Substitutions in a minibinder against a peptidase A2 domain-containing protein

The target is a peptidase A2 domain-containing protein from Gammaproteobacteria.

Target sequence: MLCGLLLFTAGSASAAMLGDHVVPMMEKSAKTFYVQGEIAGVGAVDFLVDTGSSYNTINEHSLAMLQEQGRASFVRDLIGILANGQRKRVAVYRLDIIRLGDNCELHDVEAAVFPGRTRHILGLSGLRKAGNFTFSFEPPQLTLSSCLPVAKLPSNERLAAVQDVEVQE

Starting binder sequence: SNMTEAEKDKKLLAAAEKRAKERGLEFIMVRLGEDDNGDLDPSALFKDDDGQEHIRFMWFDDDDNVQIAN

The two are predicted to dock like this:
Amino acid sequence: MLCGLLLFTAGSASAAMLGDHVVPMMEKSAKTFYVQGEIAGVGAVDFLVDTGSSYNTINEHSLAMLQEQGRASFVRDLIGILANGQRKRVAVYRLDIIRLGDNCELHDVEAAVFPGRTRHILGLSGLRKAGNFTFSFEPPQLTLSSCLPVAKLPSNERLAAVQDVEVQE
Amino acid sequence: SNMTEAEKDKKLLAAAEKRAKERGLEFIMVRLGEDDNGDLDPSALFKDDDGQEHIRFMWFDDDDNVQIAN
């Protein structure tokens, strides 16, 4: 009887349709909202949520860690225009795995690289991988429609588990 | 429009520097990118007094004026 009830296509299964993930946000000032997450190969990070940014942003310190592990690959240079009119290269790298909250994993996310230890930013290059999204102020949360589930394994085993999940999806 | 890259750069910089003055922010750069269609996708990058970065989407409207997200 309990197994049969779970097979009734209960509303939670239909409501969850592979996509709706709720990630809590923290407001750190009146202008900024952060999600807790992880960059595989770097560890736990807070992402500033910024839908006005075309790219996720990482810093040079995180990039160095990722490159030592083969978890980031160069994609292209963007152009930055400085106040004096000079053009400067801004590198974009593909990160193999990032995680948002406890329940959302994104693969092959592009990020622009900023100097030093600047903040990590969740921008459109990451958000587009998560499908549709809703940014809520009250309660402060990000709702995402298309995430992979997060595996509870060590880093090297997480890559294998993610491949298994991607095959099923 | 037949704007050159230099004319676009100048318009983007002028708008971003004006916004920085209006908001009391340090202007850092205009970052050019491309959307999925290969069209220009610029953003203005600022820093506040607490050292926090602010990134704002920019675009050219139908009259070739620069707009910046609030």
């Amino acid at each position: 009887m309990l197994c049969g009830l779970l097979l009734f296509t209960a509303g939670s299964a239909s409501a969850a349709m592979l996509g709706d993930h709720v990630v809590p946000m923290m407001e750190k000032s009146a202008k900024t909202f952060y999600v807790q997450g992880e960059i595989a190969g770097v560890g736990a990070v807070d992402f500033l949520v910024d839908t006005g940014s075309s790219y996720n942003t990482i810093n040079e310190h995180s990039l160095a860690m990722l490159q030592e592990q083969g978890r980031a690959s160069f994609v292209r240079d963007l152009i930055g225009i400085l106040a004096n009119g000079q053009r400067k290269r801004v590198a974009v790298y593909r990160l193999d795995i990032i995680r948002l909250g406890d329940n959302c994993e994104l693969h092959d996310v592009e990020a622009a690289v900023f100097p030093g230890r600047t903040r990590h930013i969740l921008g459109l290059s990451g958000l587009r991988k998560a499908g549709n999204f809703t940014f809520s102020f009250e309660p402060p949360q990000l709702t995402l429609s298309s995430c992979l589930p997060v595996a509870k394994l060590p880093s090297n085993e997480r890559l294998a588990a993610v491949q298994d999940v991607e095959v099923q999806e | 429009s037949n704007m050159t890259e230099a004319e676009k750069d100048k318009k983007l910089l002028a708008a971003a520097e004006k916004r920085a003055k209006e908001r009391g922010l340090e202007f850092i750069m205009v970052r050019l990118g491309e959307d999925d269609n290969g069209d220009l996708d610029p953003s203005a990058l600022f820093k506040d007094d607490d050292g926090q970065e602010h990134i704002r989407f920019m675009w050219f409207d139908d009259d070739d004026n620069v707009q910046i997200a609030n």

None of these binders has been made or tested, so all structures and effects on binding are predictions.

The first mutant carries M29V in the binder's first strand, where Met29 rests against target Leu82. It ranks worse than the starting design. No reliable bound structure emerges, so it is only an inference that the short, branched valine lacks the reach of methionine.

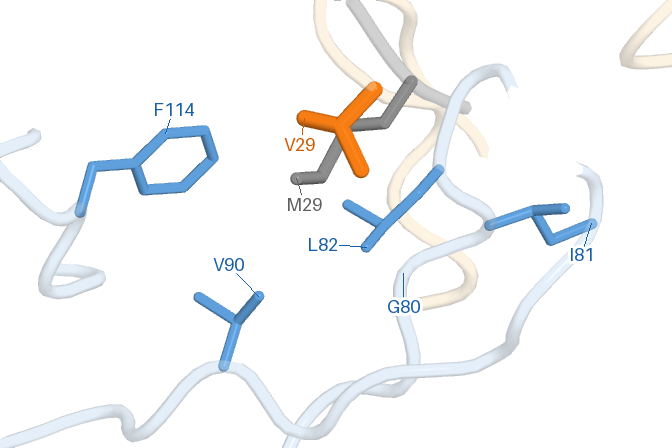
M29V near target Gly80, Leu82 and Val90, with the old side chain gray, the new one orange and target residues blue. Here and below, any dashes link polar atoms that lie close in one sampled model; the discussion ignores those that don't recur across predictions.

D9W replaces Asp9 of the binder's first helix, which touches target Ile81 and forms a salt bridge with target Arg87. Predicted affinity falls. The binder cannot be placed with confidence, though the bulky indole may be hard to accommodate here.

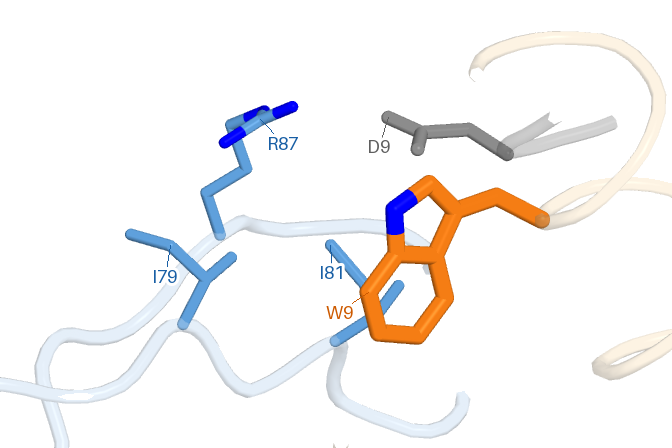
D9W beside target Ile79, Ile81 and Arg87.

In the binder's third strand, F57R changes a phenylalanine that lies against target Gly52 and shares a backbone hydrogen bond with it. The mutant scores above the starting design and becomes the best design so far. Arg57 makes no persistent target contact in this model, so the contacts do not explain the gain.

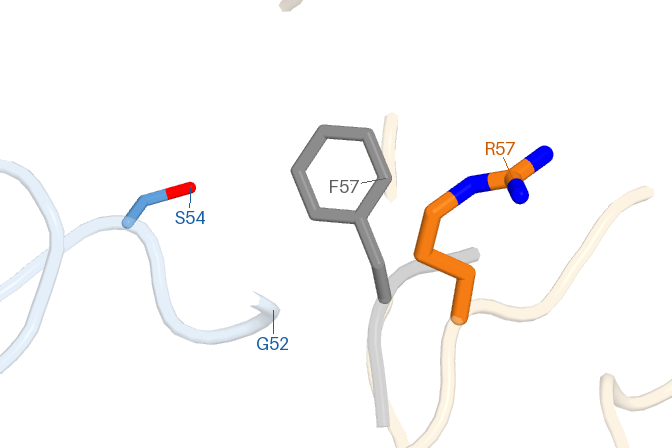
F57R with target Gly52 and Ser54.

E5D shortens binder Glu5, a helix residue salt-bridged to target Arg87. Predicted affinity is about the same, and Glu5 stays. Asp5 only grazes the arginine, which suggests that the salt bridge contributes little.

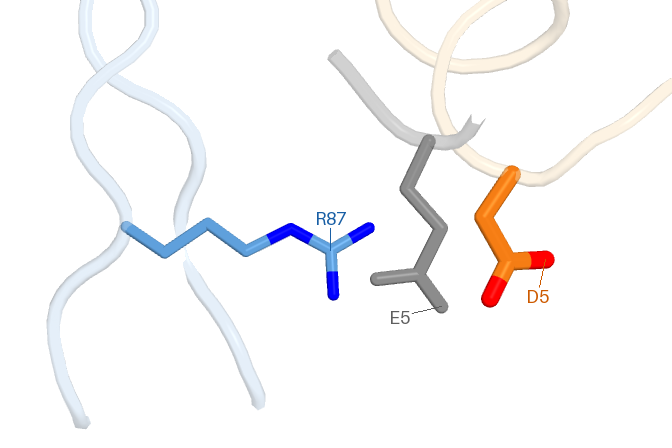
E5D next to target Arg87.

F27M puts a flexible side chain in the binder's first strand, where the ring of Phe27 meets target Ala83. This mutant scores below the best design so far. Met27 still reaches the alanine, so the difference may lie in the flat, rigid shape of the phenyl ring.

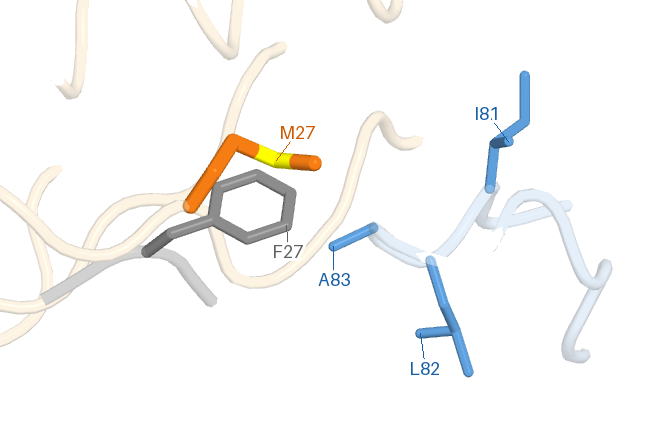
F27M alongside target Ile81, Leu82 and Ala83.

D9I returns to binder Asp9, the neighbor of target Ile81 and Arg87. Predicted affinity rises, and the substitution is carried forward with F57R. Ile9 gives up the salt bridge but still touches Ile81, while binder Glu53 gains a hydrogen bond to target Thr118. A medium-sized aliphatic group probably suits the nonpolar Ile81 better than a carboxylate or a large indole does.

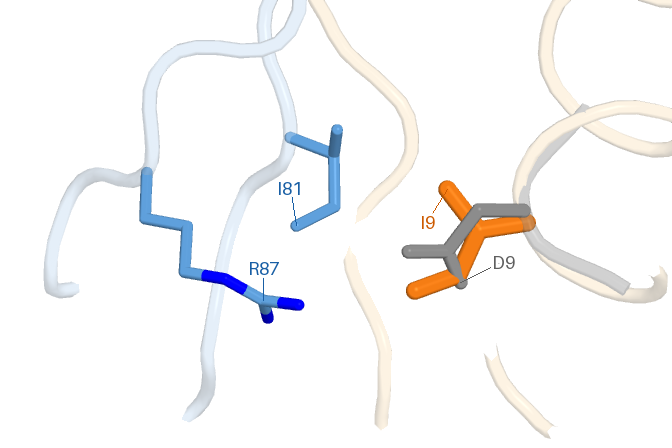
D9I near target Ile81 and Arg87, with the old binder overlaid on the new pose.

E53Y alters the binder's third strand. Glu53 touches and hydrogen-bonds to target Thr118, and has both a salt bridge and a backbone hydrogen bond to target Arg119. The mutant ranks far better and is now the best design so far. Tyr53 keeps the backbone bond and lies against target Phe114, Pro115 and Thr118. Elsewhere, binder Met29 reaches target Gly80, binder Ile55 reaches Phe114, and binder Gln52 bonds to the backbone of Arg119, although binder Leu32 loses its packing against target Ile79. Covering the phenylalanine and proline with an aromatic ring likely outweighs the lost charge pair.

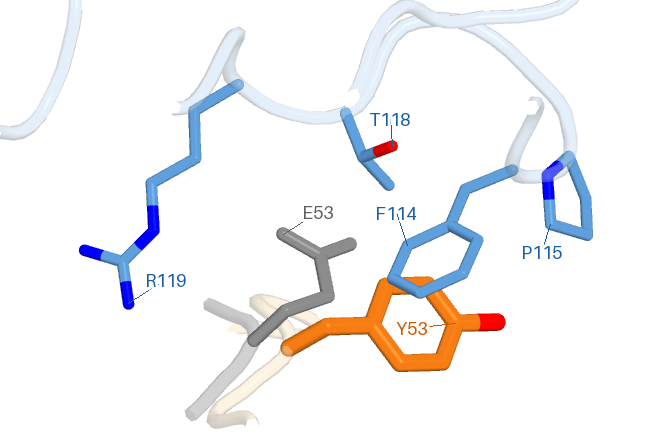
E53Y among target Phe114, Pro115, Thr118 and Arg119.

F27Y adds a hydroxyl to the binder ring that sits on target Ala83. The substitution is predicted to destabilize the complex. Tyr27 keeps that contact, touches target Leu82 and hydrogen-bonds to the backbone of target Ile81. These additions do not account for the result, though stripping water from the hydroxyl may cost more than the bond returns.

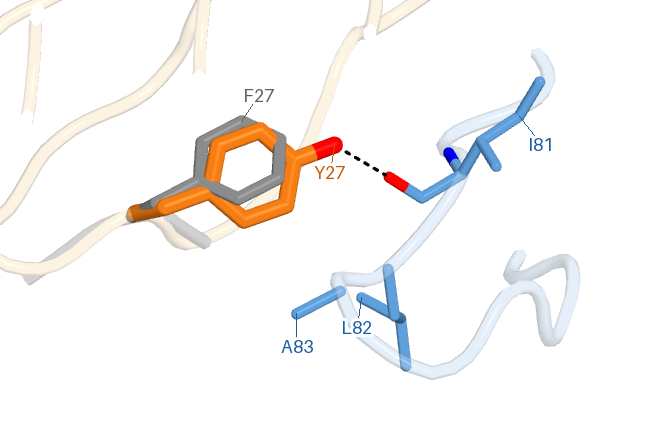
F27Y with target Ile81, Leu82 and Ala83.

V30Y enlarges binder Val30, a first-strand residue whose backbone pairs with that of target Ile81. Predicted affinity is far lower. Tyr30 retains the pairing and leans on Ile81, but binder Leu13 loses that same residue, binder Arg31 loses target Val90, and the backbone bond from binder Leu32 to target Ile79 disappears. The large ring seems to push the paired strands out of position.

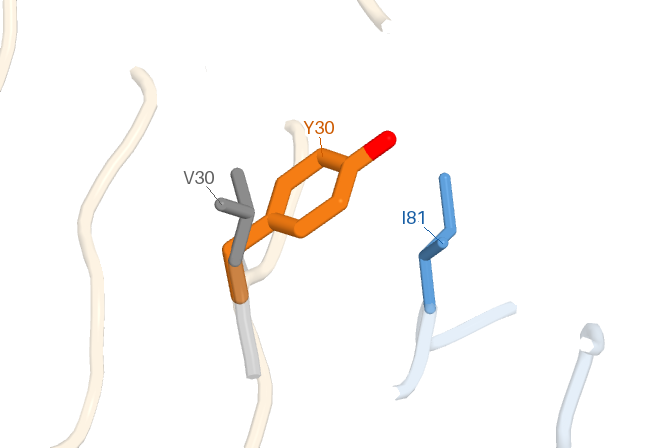
V30Y at target Ile81, with the old binder superimposed on the new pose.

Y53W places a larger ring where binder Tyr53 covers target Phe114, Pro115 and Thr118. It ranks worse than the best design so far. Trp53 has the same partners, including the backbone bond to target Arg119, so the contacts offer no explanation. Tyrosine may simply match the contour more closely.

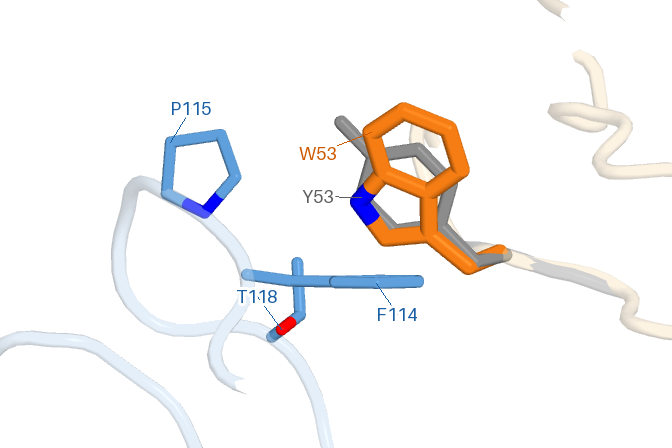
Y53W against target Phe114, Pro115 and Thr118.

In the binder's second strand, S43A removes the hydroxyl of a serine that just brushes target Ser54. Predicted affinity falls. Ala43 has no lasting target contact, and binder Arg57 loses a hydrogen bond that it makes to Ser54 in the best design so far. Ser43 may help organize this polar cluster.

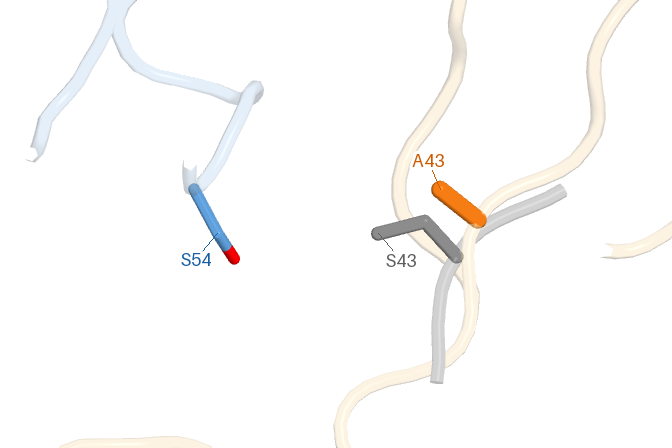
S43A close to target Ser54.

F27L exchanges the ring of binder Phe27, on target Ala83, for a branched aliphatic group. The mutant scores far below the best design so far. Leu27 holds no consistent contact with the target, and the bond between binder Arg57 and target Ser54 is lost. Together with the methionine and tyrosine mutants, this suggests that the site prefers an unsubstituted phenyl ring.

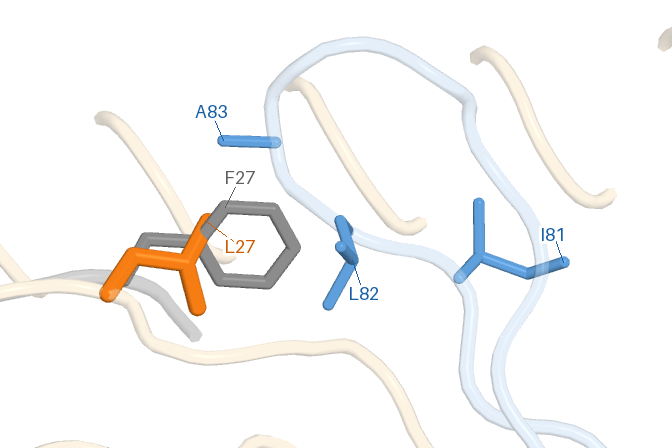
F27L near target Ile81, Leu82 and Ala83.

I55L moves the branch point of binder Ile55, which sits against target Ser53 and Phe114. Predicted affinity falls sharply. Leu55 keeps only Phe114, and binder Ile9 parts from target Ile81. Branching at the beta carbon favors strand geometry and probably lets isoleucine meet both partners.

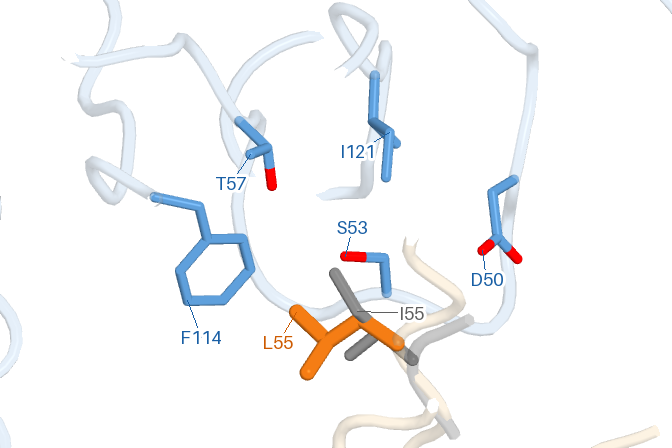
I55L amid target Ser53, Thr57, Phe114 and Ile121.

R56N removes the charge of binder Arg56, which forms a salt bridge with target Asp50. The ranking is essentially unchanged, and Arg56 is retained. Asn56 finds no regular partner on the target, so this salt bridge also appears dispensable.

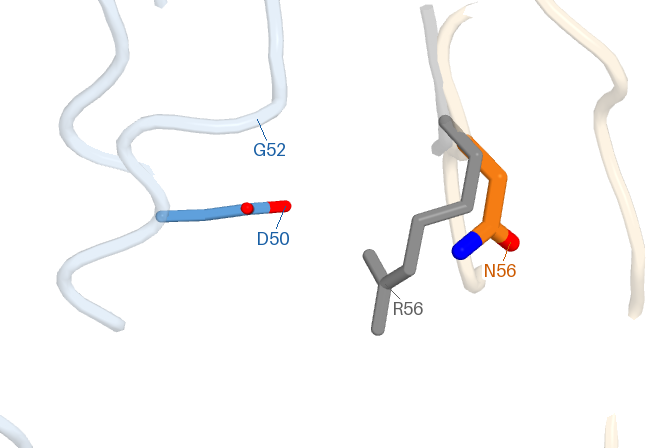
R56N beside target Asp50 and Gly52.

V30E introduces a charge where the backbone of binder Val30 bonds to target Ile81. This mutant ranks far worse, and its bound arrangement is uncertain. Glutamate favors strands less than valine does and would put a carboxylate near a nonpolar surface, either of which could be responsible.

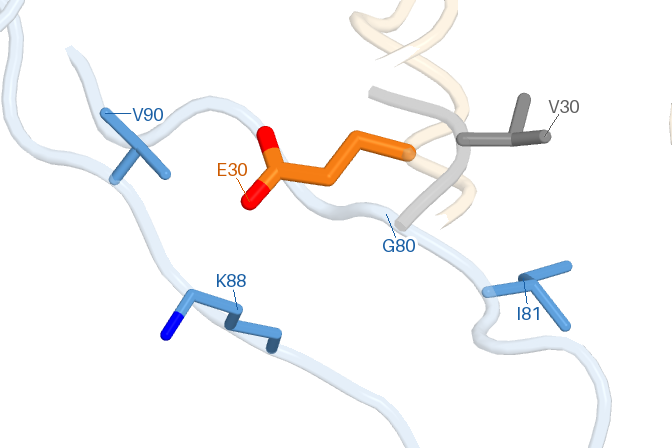
V30E with target Gly80, Ile81, Lys88 and Val90.

D41F replaces Asp41 of the binder's second strand, a hydrogen-bond partner of target Ser54. It is predicted to destabilize the complex greatly. Phe41 touches the serine without bonding to it, binder Arg57 loses its own bond to Ser54, and binder Ile9 leaves target Ile81. A small polar group likely suits the serine better than a nonpolar ring does.

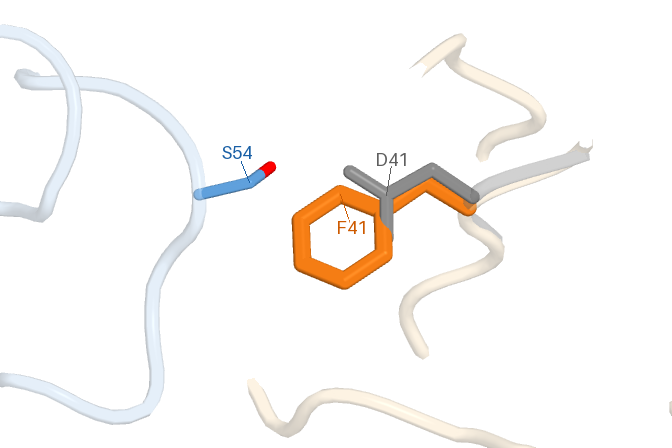
D41F next to target Ser54.

E17W changes Glu17, a binder helix residue in marginal contact with target Ala83. Predicted affinity is lower. Trp17 settles against Ala83 and binder Ile28 gains a backbone bond to it, while binder Met29 loses target Gly80. The cause is unclear, though making room for the indole may disturb the fit along the strand.

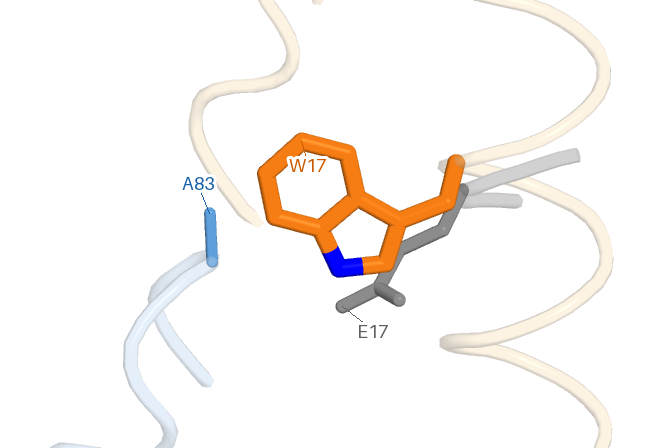
E17W by target Ala83.

R31I substitutes Arg31 of the binder's first strand, which lies across target Leu78 and Val90. The mutant scores above the best design so far, and the substitution is kept. Ile31 contacts target Tyr55 and Leu78. Binder His54 gains a hydrogen bond to target Arg119, binder Arg57 trades its bond to target Ser54 for packing, and binder Ile9 no longer touches target Ile81. An uncharged, strand-favoring side chain plausibly suits this largely hydrophobic patch.

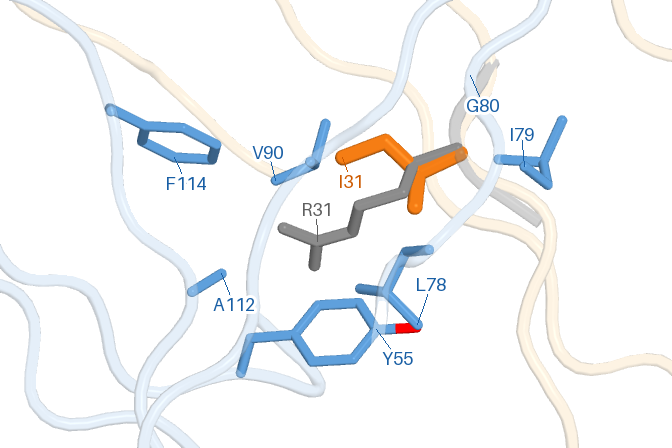
R31I among target Tyr55, Leu78, Val90 and Phe114.

The best design overall combines D9I, R31I, E53Y and F57R. It ranks far better than the starting design, and its interface is predicted with confidence.

Final binder sequence: SNMTEAEKIKKLLAAAEKRAKERGLEFIMVILGEDDNGDLDPSALFKDDDGQYHIRRMWFDDDDNVQIAN

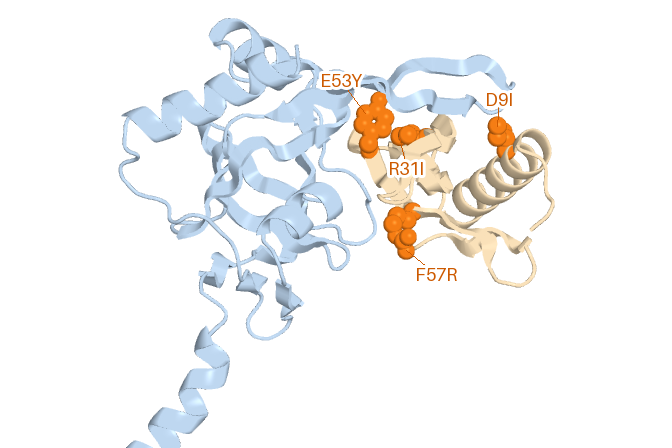
The whole final complex, with the target pale blue, the binder pale orange and side chains that differ from the start as orange spheres.

The predictions favor a binder whose first strand pairs with the target, through the backbones of binder Val30 and Leu32 and target Ile81 and Ile79. Along that strand they prefer phenylalanine at 27 for target Ala83, a long methionine at 29 for the surface around target Leu82, a compact valine at 30, and isoleucine at 31 for target Tyr55 and Leu78. In the binder's helix, Leu13 also covers target Ile81, and isoleucine is preferred at 9, although its direct contact is absent from the final model.

In the binder's third strand, the predictions favor Tyr53, the largest single gain, and the beta-branched Ile55. Both join binder Leu45 around target Phe114. Near target Ser54 they favor polar residues, namely binder Asp41, Ser43 and Arg57, the last of which also pairs with the backbone of target Gly52 and touches target Leu124 in the final model. The salt bridges from binder positions 5 and 56 seem to matter little. The changes to avoid are large rings at binder positions 9, 17, 30 and 41, an acidic side chain at 30, and even close relatives of Phe27, Tyr53 and Ile55, where predicted affinity appears to depend on the exact side chain.